# Substitutions in a minibinder against a Rhodobacterales metallo-endopeptidase domain protein

The target, a lysine-specific metallo-endopeptidase domain-containing protein from Rhodobacterales, is modelled as: MLRWFGLLAFLAATAGEAGGEPRLLCDDASLTVEGGSAAVRQRICDVVAREVPKLASCNVRVPADLTLRIEKDLAPDCMGLFHCGKSLIQLLPPDLMSERRRPDRAFATVPDGAYFDSVIVHELTHAAYDAVPCPFTHCVATTEYVAYAMQIRSLPPGARAAFEAASEIDHDIARDELNAMYYAFAPDRFAQKAWLHFTQREDGCALIGQVMDGAVFFDQEHF

The starting design is a 63-residue minibinder: EEERKEILIVMVDFEGEEYIFRVNVKKVGKIITVIRMKQLAGPYPPPQSPEFFEQAKELLFSN

Predicted structure:
């Protein structure tokens, strides 16, 4: 009799518990994915496992102990966001990210799946750059340069070629074209110029290494 | 719709200074793409604040 009552009481007590977001700890990446579906959480961990070593091969070292939270309510033009100093990435779920894509954007020719994976790479690169001290008011141009260069580098070769062809840029990109004001005015063109600038280096990954060491910046100081 | 390339002049008064930019744009219908921009006048480099950037963007995209 007592065991029968105890079982009923415990079942009733657990029915009202509201927990936090579901989560998955990615293997060897020290990254935790929160929210979304189980399938989306596993896909994100698969991308991280594939892409983190590729980032390291270009001198981009993703820090440990990151949280990636799948969120539906990012700002209207935002697909993903890294929070400086908080070790936190926010990312739209793939279906909502696909709904926000526009045909007039720089990445329009990249298939939805490759695009989603590439946004993860973009945010991981911001997380890697977060440890680099910024001697200016901000380092928006510098962090966006590295993040776009790594994002586009991560694309499948066919998608990357289509991105390049859509850019329609036929000149060498000067370093001073890649500034924070231009990013604010034309983020899509900034991404296209960042990629071309990276590929126009004799060793683009060596330049990325200098950026990650705090030796090279695209940002400037105003009085 | 036909692609049109234009050069626009943007003049920003900000915190007691005047800044002038030459902006090369491409227009396709209502879509405006900033191809290049260059500062012509005012202290260089310009203010790096979101407030300055948004003021300059409003002048460009409102015209």
């Amino acid at each position: 009799m007592l065991r029968w009552f105890g079982l009923l009481a415990f079942l009733a007590a657990t029915a009202g518990e509201a927990g936090g977001e579901p989560r998955l700890l990615c293997d060897d990446a020290s990254l935790t994915v929160e929210g979304g579906s189980a399938a989306v959480r596993q896909r994100i961990c698969d991308v991280v496992a594939r892409e983190v070593p590729k980032l390291a091969s270009c001198n981009v070292r993703v820090p440990a102990d990151l949280t990636l939270r799948i969120e539906k309510d990012l700002a209207p033009d935002c697909m993903g966001l890294f929070h400086c100093g908080k070790s936190l990435i926010q990312l739209l779920p793939p279906d909502l990210m696909s709904e926000r894509r526009r045909p007039d954007r720089a990445f329009a020719t990249v298939p939805d799946g490759a695009y989603f994976d590439s946004v993860i790479v973009h945010e991981l690169t911001h997380a890697a750059y977060d440890a680099v001290p910024c001697p200016f008011t901000h380092c928006v141009a510098t962090t966006e340069y590295v993040a776009y260069a790594m994002q586009i580098r991560s694309l499948p070769p066919g998608a990357r070629a289509a991105f390049e062809a859509a850019s329609e840029i036929d000149h060498d990109i000067a370093r001073d074209e890649l500034n924070a004001m231009y990013y604010a005015f034309a983020p899509d063109r900034f991404a296209q110029k960042a990629w071309l600038h990276f590929t126009q280096r004799e060793d683009g990954c060596a330049l990325i290494g200098q950026v990650m060491d705090g030796a090279v910046f695209f940002d400037q100081e105003h009085f | 719709e036909e692609e049109r390339k234009e050069i626009l002049i943007v003049m920003v008064d900000f915190e007691g200074e005047e800044y002038i930019f030459r902006v090369n744009v491409k227009k396709v219908g209502k879509i405006i793409t900033v191809i290049r921009m260059k500062q012509l006048a005012g202290p260089y480099p310009p203010p790096q604040s979101p407030e300055f950037f948004e003021q300059a963007k409003e002048l460009l995209f409102s015209n």

The site centres on a helical, largely hydrophobic stretch of the target comprising Ala180, Met181, Tyr182, Ala184 and Phe185. The binder covers it mainly with its third strand and its helix, while the loop between them reaches target His138 and the Gln220 to His222 segment. Charged target residues, including Glu177, Arg189 and Lys193, border the patch. Nothing here has been tested at the bench: all structures and effects on binding are a model's predictions.

## 1. Val34Pro

Val34Pro, in the binder's third strand, ranks far worse than the starting design. Val34 lies against target Tyr182 and Phe185 and makes a backbone hydrogen bond to Tyr182, whereas the variant cannot be placed with confidence. Proline's constrained backbone may suit this particular starting arrangement poorly.

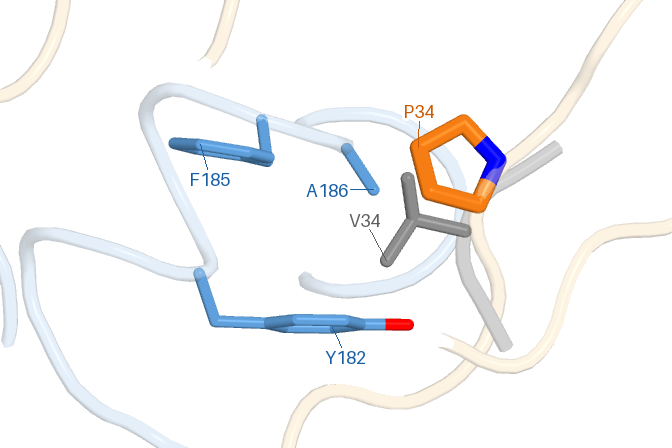
Val34Pro overlaid on the earlier pose, with the old side chain gray, the new one orange, and target Tyr182, Phe185 and Ala186 blue. In every panel, a dashed line is a polar contact in that particular model; a bond that most other predictions lack is treated as absent in the text.

## 2. Pro47Leu and Ala56Tyr

Predicted affinity falls sharply with Pro47Leu in the loop and Ala56Tyr in the helix. In the starting design, Pro47 touches target His222 and Ala56 sits against target Phe185; the variant has no reliable pose. Tyrosine may crowd Phe185, or the loop may lose useful rigidity, but the two effects cannot be separated.

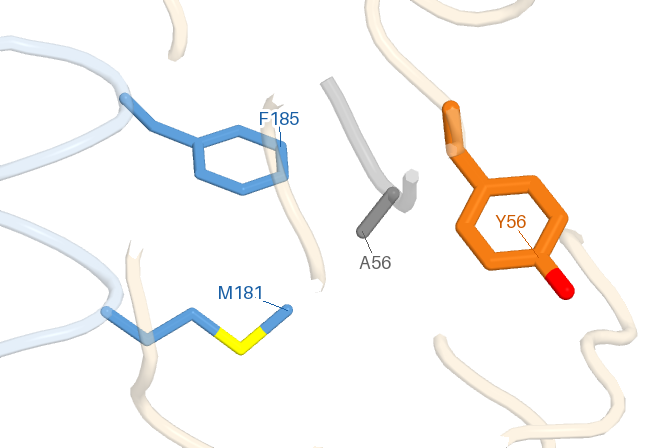
Ala56Tyr overlaid on the earlier pose, beside target Met181 and Phe185.

## 3. Phe52Met

The helix substitution Phe52Met scores far below the starting design. Phe52 rests on target Met181, and with methionine the model finds no convincing complex. A flat, rigid ring probably supports Met181 better than a flexible chain does.

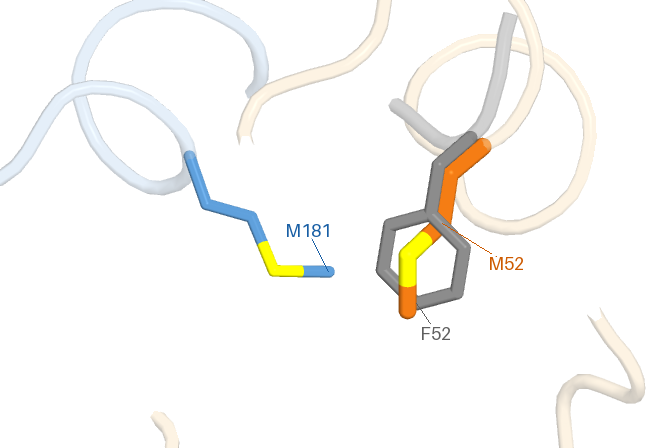
Phe52Met overlaid on the earlier pose, beside target Met181.

## 4. Ile35Leu and Phe53Val

With Ile35Leu in the third strand and Phe53Val in the helix, predicted affinity rises sharply, and this design becomes the running best. Leu35 keeps the backbone hydrogen bonds to target Tyr182 and Lys193. Val53 touches only target Ala184, where phenylalanine also reached Ala180 and Met181.

The binder shifts: its Arg36 gains a salt bridge to target Asp176, and its Met37 a backbone hydrogen bond to target Asn179, while its Pro45 leaves target Gln220, Glu221 and His222. A smaller residue at 53 may let the binder settle differently, although neither substitution is tested alone.

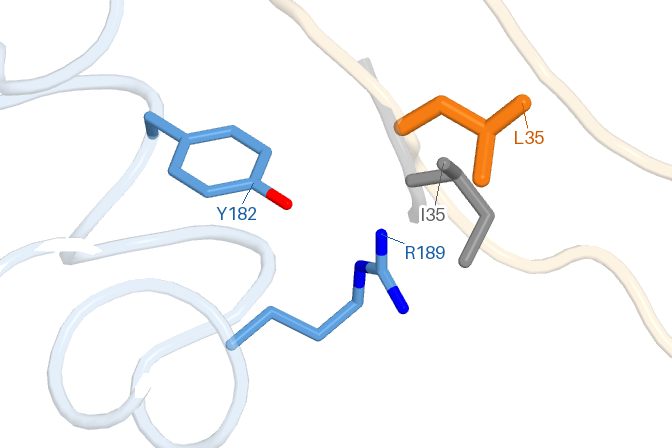
Ile35Leu with target Tyr182 and Arg189.

## 5. Tyr44His and Lys57Trp

Combining Tyr44His in the loop with Lys57Trp in the helix makes the design far less likely to bind, by the model. In the running best, Tyr44 lies along target Asp219, Gln220 and Glu221, while Lys57 touches target Phe185 and hydrogen-bonds to the Ala184 backbone. The variant's placement is uncertain. A smaller ring at 44, added bulk at 57, or both could be responsible.

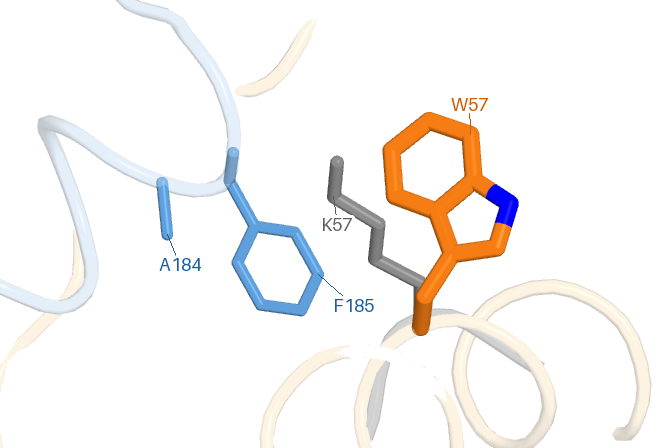
Lys57Trp overlaid on the earlier pose, near target Ala184 and Phe185.

## 6. Arg36His and Pro46Leu

Arg36His in the strand and Pro46Leu in the loop together rank far worse than the running best. Arg36 pairs with target Asp176, while Pro46 contacts target Met181 and makes a backbone hydrogen bond to target His138. The variant yields no dependable pose. Histidine is shorter than arginine and mostly uncharged, and leucine may loosen the loop, but their separate effects are unknown.

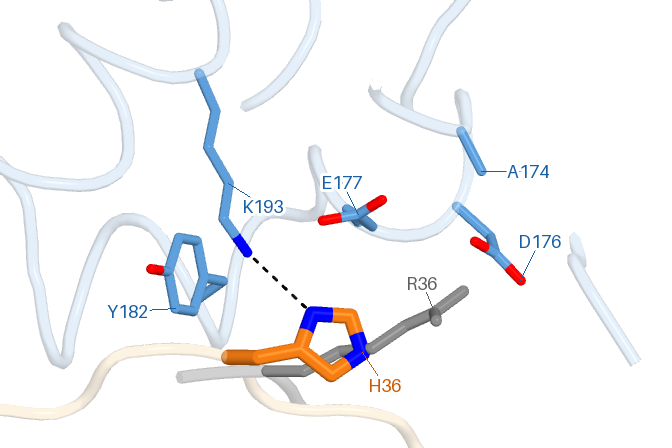
Arg36His among target Ala174, Asp176, Glu177, Tyr182 and Lys193.

## 7. Tyr44Lys and Gln48Ile

The loop substitutions Tyr44Lys and Gln48Ile are predicted to diminish binding. Lys44 only grazes target Glu221, where tyrosine spanned Asp219 to Glu221. Ile48 keeps glutamine's contacts with target His138, Val140 and Ala180 and adds Met181. Elsewhere, binder Pro46 loses target Met181, binder Phe61 loses target Phe185, and binder Lys57 loses its hydrogen bond. The missing ring at 44 is a plausible contributor.

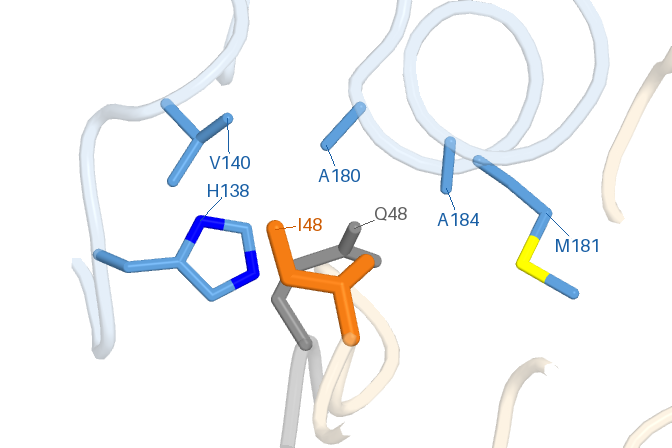
Gln48Ile with target His138, Val140, Ala180, Met181 and Ala184.

## 8. Tyr44Phe and Gln48Met

The design with Tyr44Phe and Gln48Met scores about level with the running best and is not carried forward. Phe44 preserves the contacts with target Asp219, Gln220 and Glu221, suggesting that the ring matters more than the hydroxyl. Met48 trades target Val140 for Met181 while keeping His138 and Ala180.

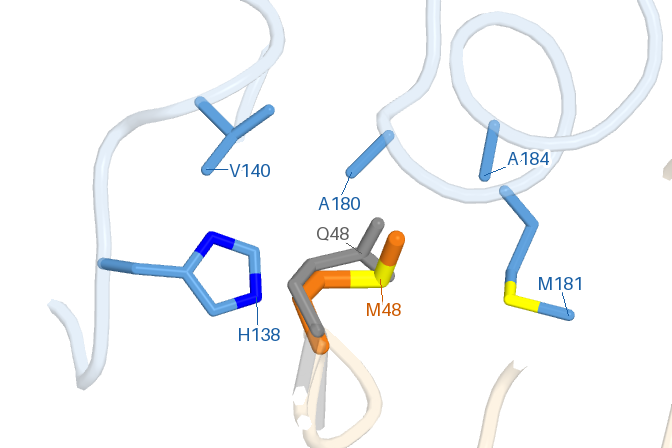
Gln48Met with target His138, Val140, Ala180, Met181 and Ala184.

## 9. Pro46Leu and Lys57Phe

Predicted affinity falls steeply when Pro46Leu is paired with Lys57Phe. The running best uses Pro46 at target His138 and Met181, and Lys57 at target Ala184 and Phe185; the variant gives no trustworthy contacts to compare. The result echoes designs 5 and 6, so both the lost proline and an aromatic residue at 57 are suspect.

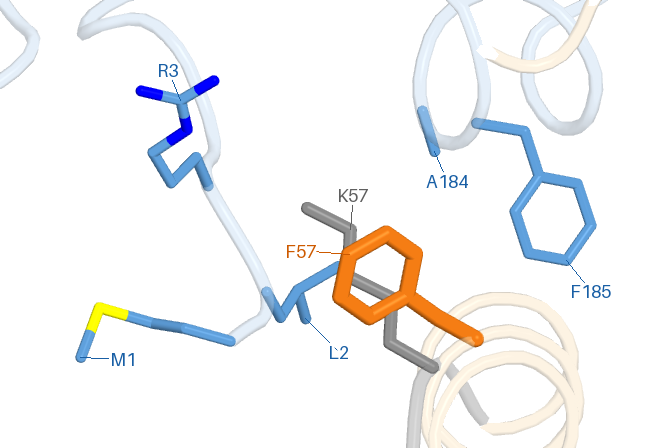
Lys57Phe with target Met1, Leu2, Arg3, Ala184 and Phe185.

## 10. Tyr44Asn and Gln48Leu

Tyr44Asn with Gln48Leu scores far below the running best. Asn44 retains only target Glu221, while Leu48 adds target Met181 to glutamine's contacts. The hydrogen bonds from binder Leu35 to target Tyr182 and from binder Lys57 to target Ala184 disappear. As in design 7, extra hydrophobic contact at 48 seems unable to compensate for losing the ring at 44.

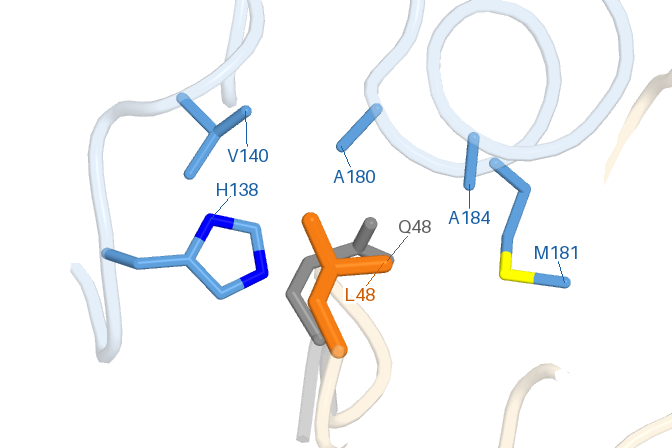
Gln48Leu with target His138, Val140, Ala180, Met181 and Ala184.

## 11. Val34Pro

Applied to design 4, Val34Pro leaves predicted affinity essentially unchanged and is not kept. Pro34 retains the backbone hydrogen bond to target Tyr182, adds one to Arg189, and moves its side-chain contact from Tyr182 to Phe185 and Ala186. Binder Ile9 also reaches target Phe185. The contrast with design 1 suggests that the shifted pose accommodates proline.

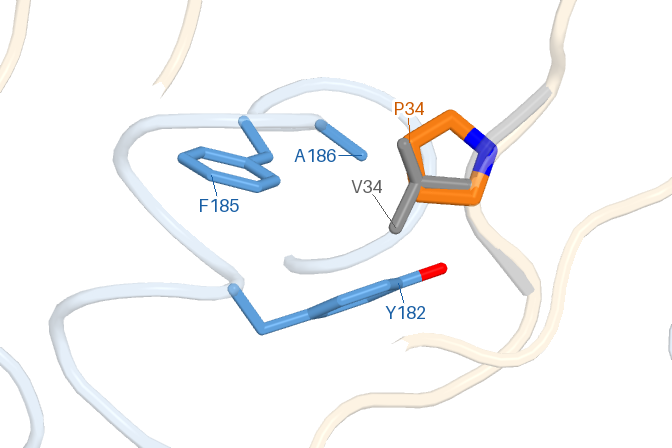
Val34Pro with target Tyr182, Phe185 and Ala186.

## 12. Met37Val

Met37Val, in the third strand, is predicted to boost binding and gives the new running best. Val37 keeps the backbone hydrogen bond to target Asn179 and the contacts with Tyr182 and Phe185, but gives up Met181. Binder Leu35 and Lys57 lose their hydrogen bonds to target Tyr182 and Ala184, respectively, and binder Tyr44 loses target Asp219. These losses do not explain the gain; valine's preference for strands may contribute.

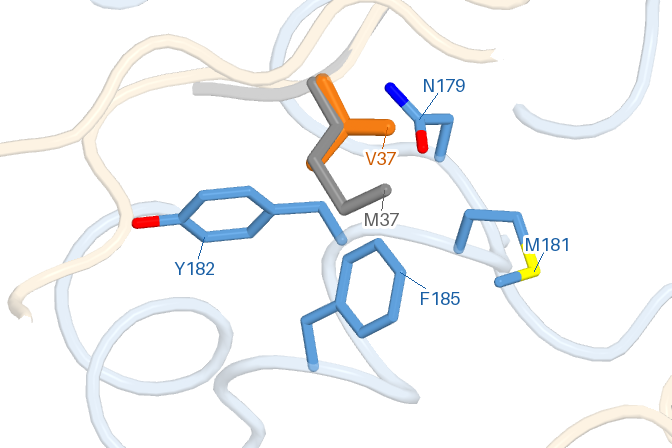
Met37Val with target Asn179, Met181, Tyr182 and Phe185.

## 13. Val34Pro and Gln48Met

Val34Pro and Gln48Met together rank about the same as design 12, which remains the running best. Pro34 keeps the backbone hydrogen bond to target Tyr182, loses that to Arg189, and lies against Phe185 and Ala186. Met48 adds target Met181, which binder Val37 also reaches. Both substitutions again appear tolerated, with no evident benefit from the added contacts.

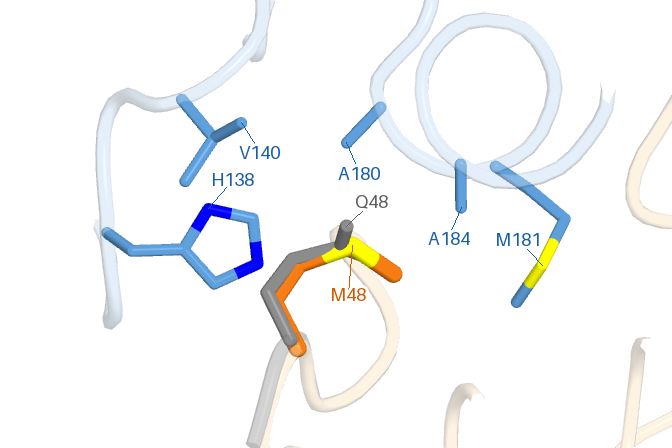
Gln48Met beside target His138, Val140, Ala180, Met181 and Ala184.

## 14. Lys57Arg

Predicted affinity holds steady with the helix substitution Lys57Arg, which is not retained. Arginine keeps lysine's contact with target Phe185 and adds hydrogen bonds to the backbone of Ala184 and Phe185, while binder Tyr44 loses target Gln220. Either long, positively charged side chain seems to serve here.

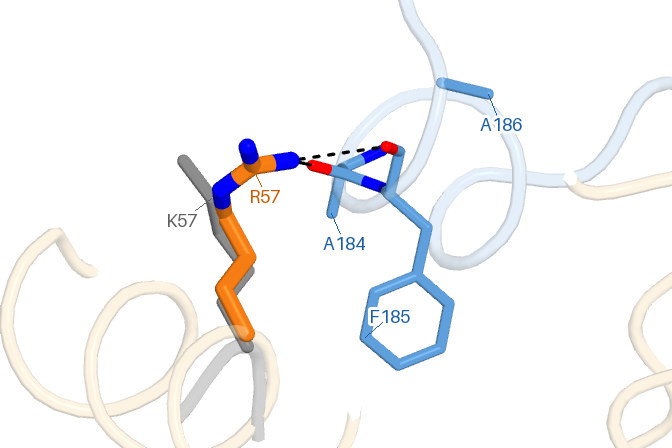
Lys57Arg with target Ala184, Phe185 and Ala186.

## 15. Arg36Asn

The strand variant Arg36Asn is about as likely to bind as the running best, by the model, and is not carried forward. The salt bridge to target Asp176 is lost, and asparagine only brushes target Glu177, Tyr182 and Lys193. The charge pair apparently contributes little, perhaps because water competes for both partners.

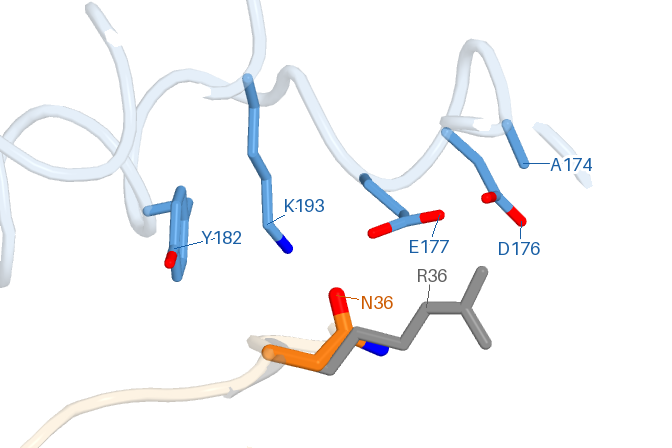
Arg36Asn among target Ala174, Asp176, Glu177, Tyr182 and Lys193.

## 16. Arg36Gly and Pro46Ile

Arg36Gly combined with Pro46Ile ranks far worse than the running best. There, Arg36 meets target Asp176 and Glu177, and Pro46 meets target His138 and Met181; the variant has no well-defined position on the target. Because design 15 tolerates losing the salt bridge, suspicion falls on replacing proline, although glycine could also destabilize the strand.

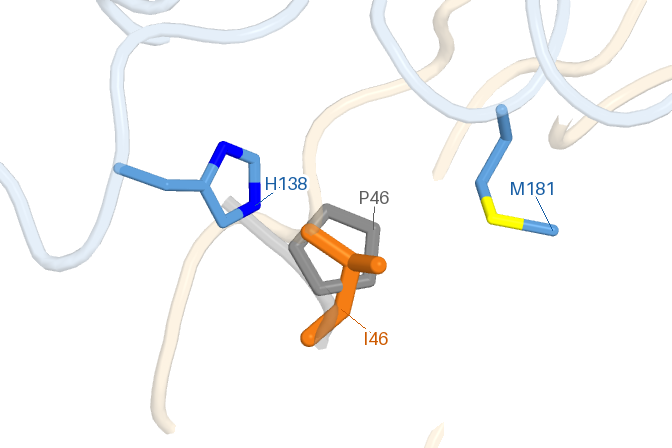
Pro46Ile overlaid on the earlier pose, near target His138 and Met181.

## 17. Tyr44Gly

Tyr44Gly alone is predicted to diminish binding greatly. Tyrosine rests on target Gln220 and Glu221, whereas glycine makes no lasting contact. Binder Pro45 moves from target Phe136 to Thr137, and binder Gln39 picks up target Phe223. This design isolates position 44, where the ring probably both supplies contact surface and steadies the loop.

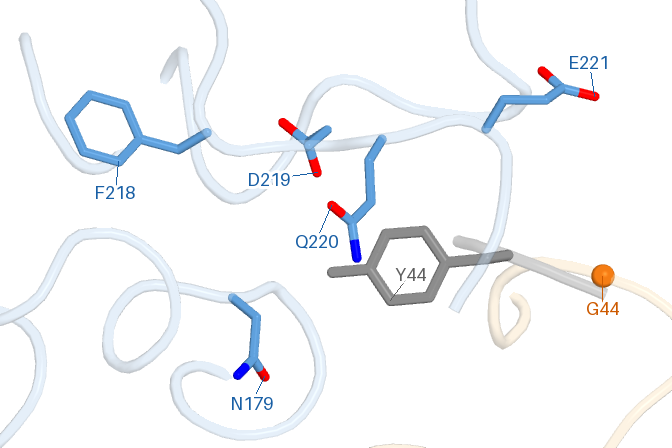
Tyr44Gly with target Asn179, Phe218, Asp219, Gln220 and Glu221.

## 18. Val34Trp and Pro45Ser

With Val34Trp in the strand and Pro45Ser in the loop, the design scores far below the running best. The binder adopts a different pose. Trp34 lacks valine's backbone hydrogen bonds to target Tyr182 and Arg189 and only skims Asp176, Glu177 and Tyr182. Ser45 loses proline's contacts with target Phe136 and His138. Tryptophan may be too large for the site, and serine may slacken the loop.

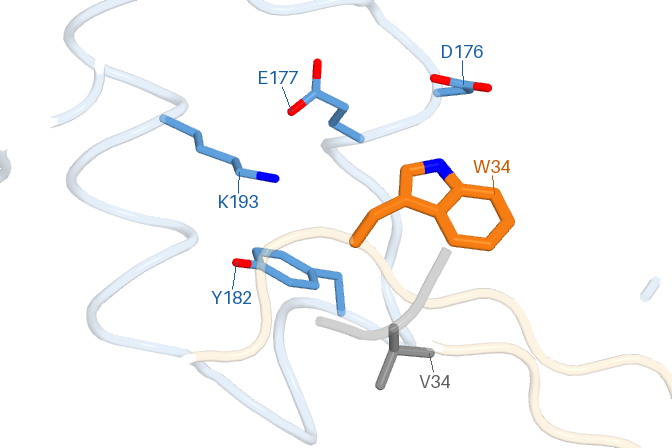
Val34Trp, with the old binder overlaid on the new pose, near target Asp176, Glu177, Tyr182 and Lys193.

## The final design and what the target wants

Design 12 is the overall best. It carries Ile35Leu, Met37Val and Phe53Val and ranks far better than the starting design.

Its sequence is: EEERKEILIVMVDFEGEEYIFRVNVKKVGKIITVLRVKQLAGPYPPPQSPEFVEQAKELLFSN

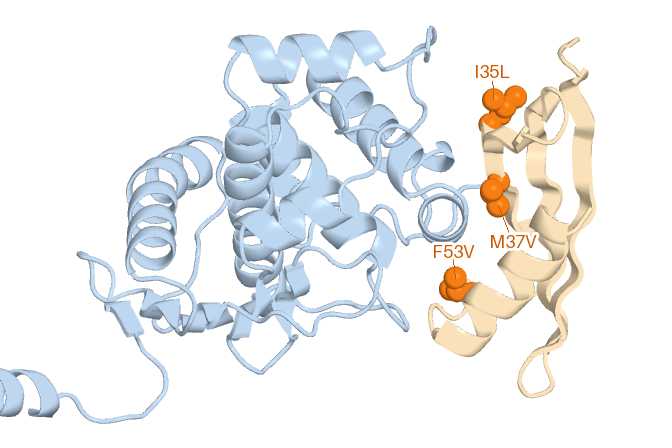
The final complex, with the target pale blue, the binder pale orange, and side chains that differ from the start as orange spheres.

The predictions favor a binder strand, positions 34 to 37, that makes backbone hydrogen bonds to target Asn179, Tyr182, Arg189 and Lys193 and sets compact hydrophobic side chains against Tyr182 and Phe185. Valine suits binder positions 34 and 37, and the salt bridge from 36 appears dispensable. In the binder's helix, they favor Phe52 against target Met181, Val53 in combination with the strand's Leu35, and Ala56, Leu60 and lysine or arginine at 57 around target Phe185. The binder's loop does best with tyrosine or phenylalanine at 44, prolines at 45 and 46 near target His138, and glutamine or methionine at 48.

Single substitutions argue against methionine at 52 and glycine at 44, and proline at 34 is tolerated only alongside Leu35 and Val53. On the less certain evidence of paired substitutions, the predictions also disfavor histidine, lysine or asparagine at 44, replacing the loop prolines, and placing bulky aromatic residues at 34, 56 or 57.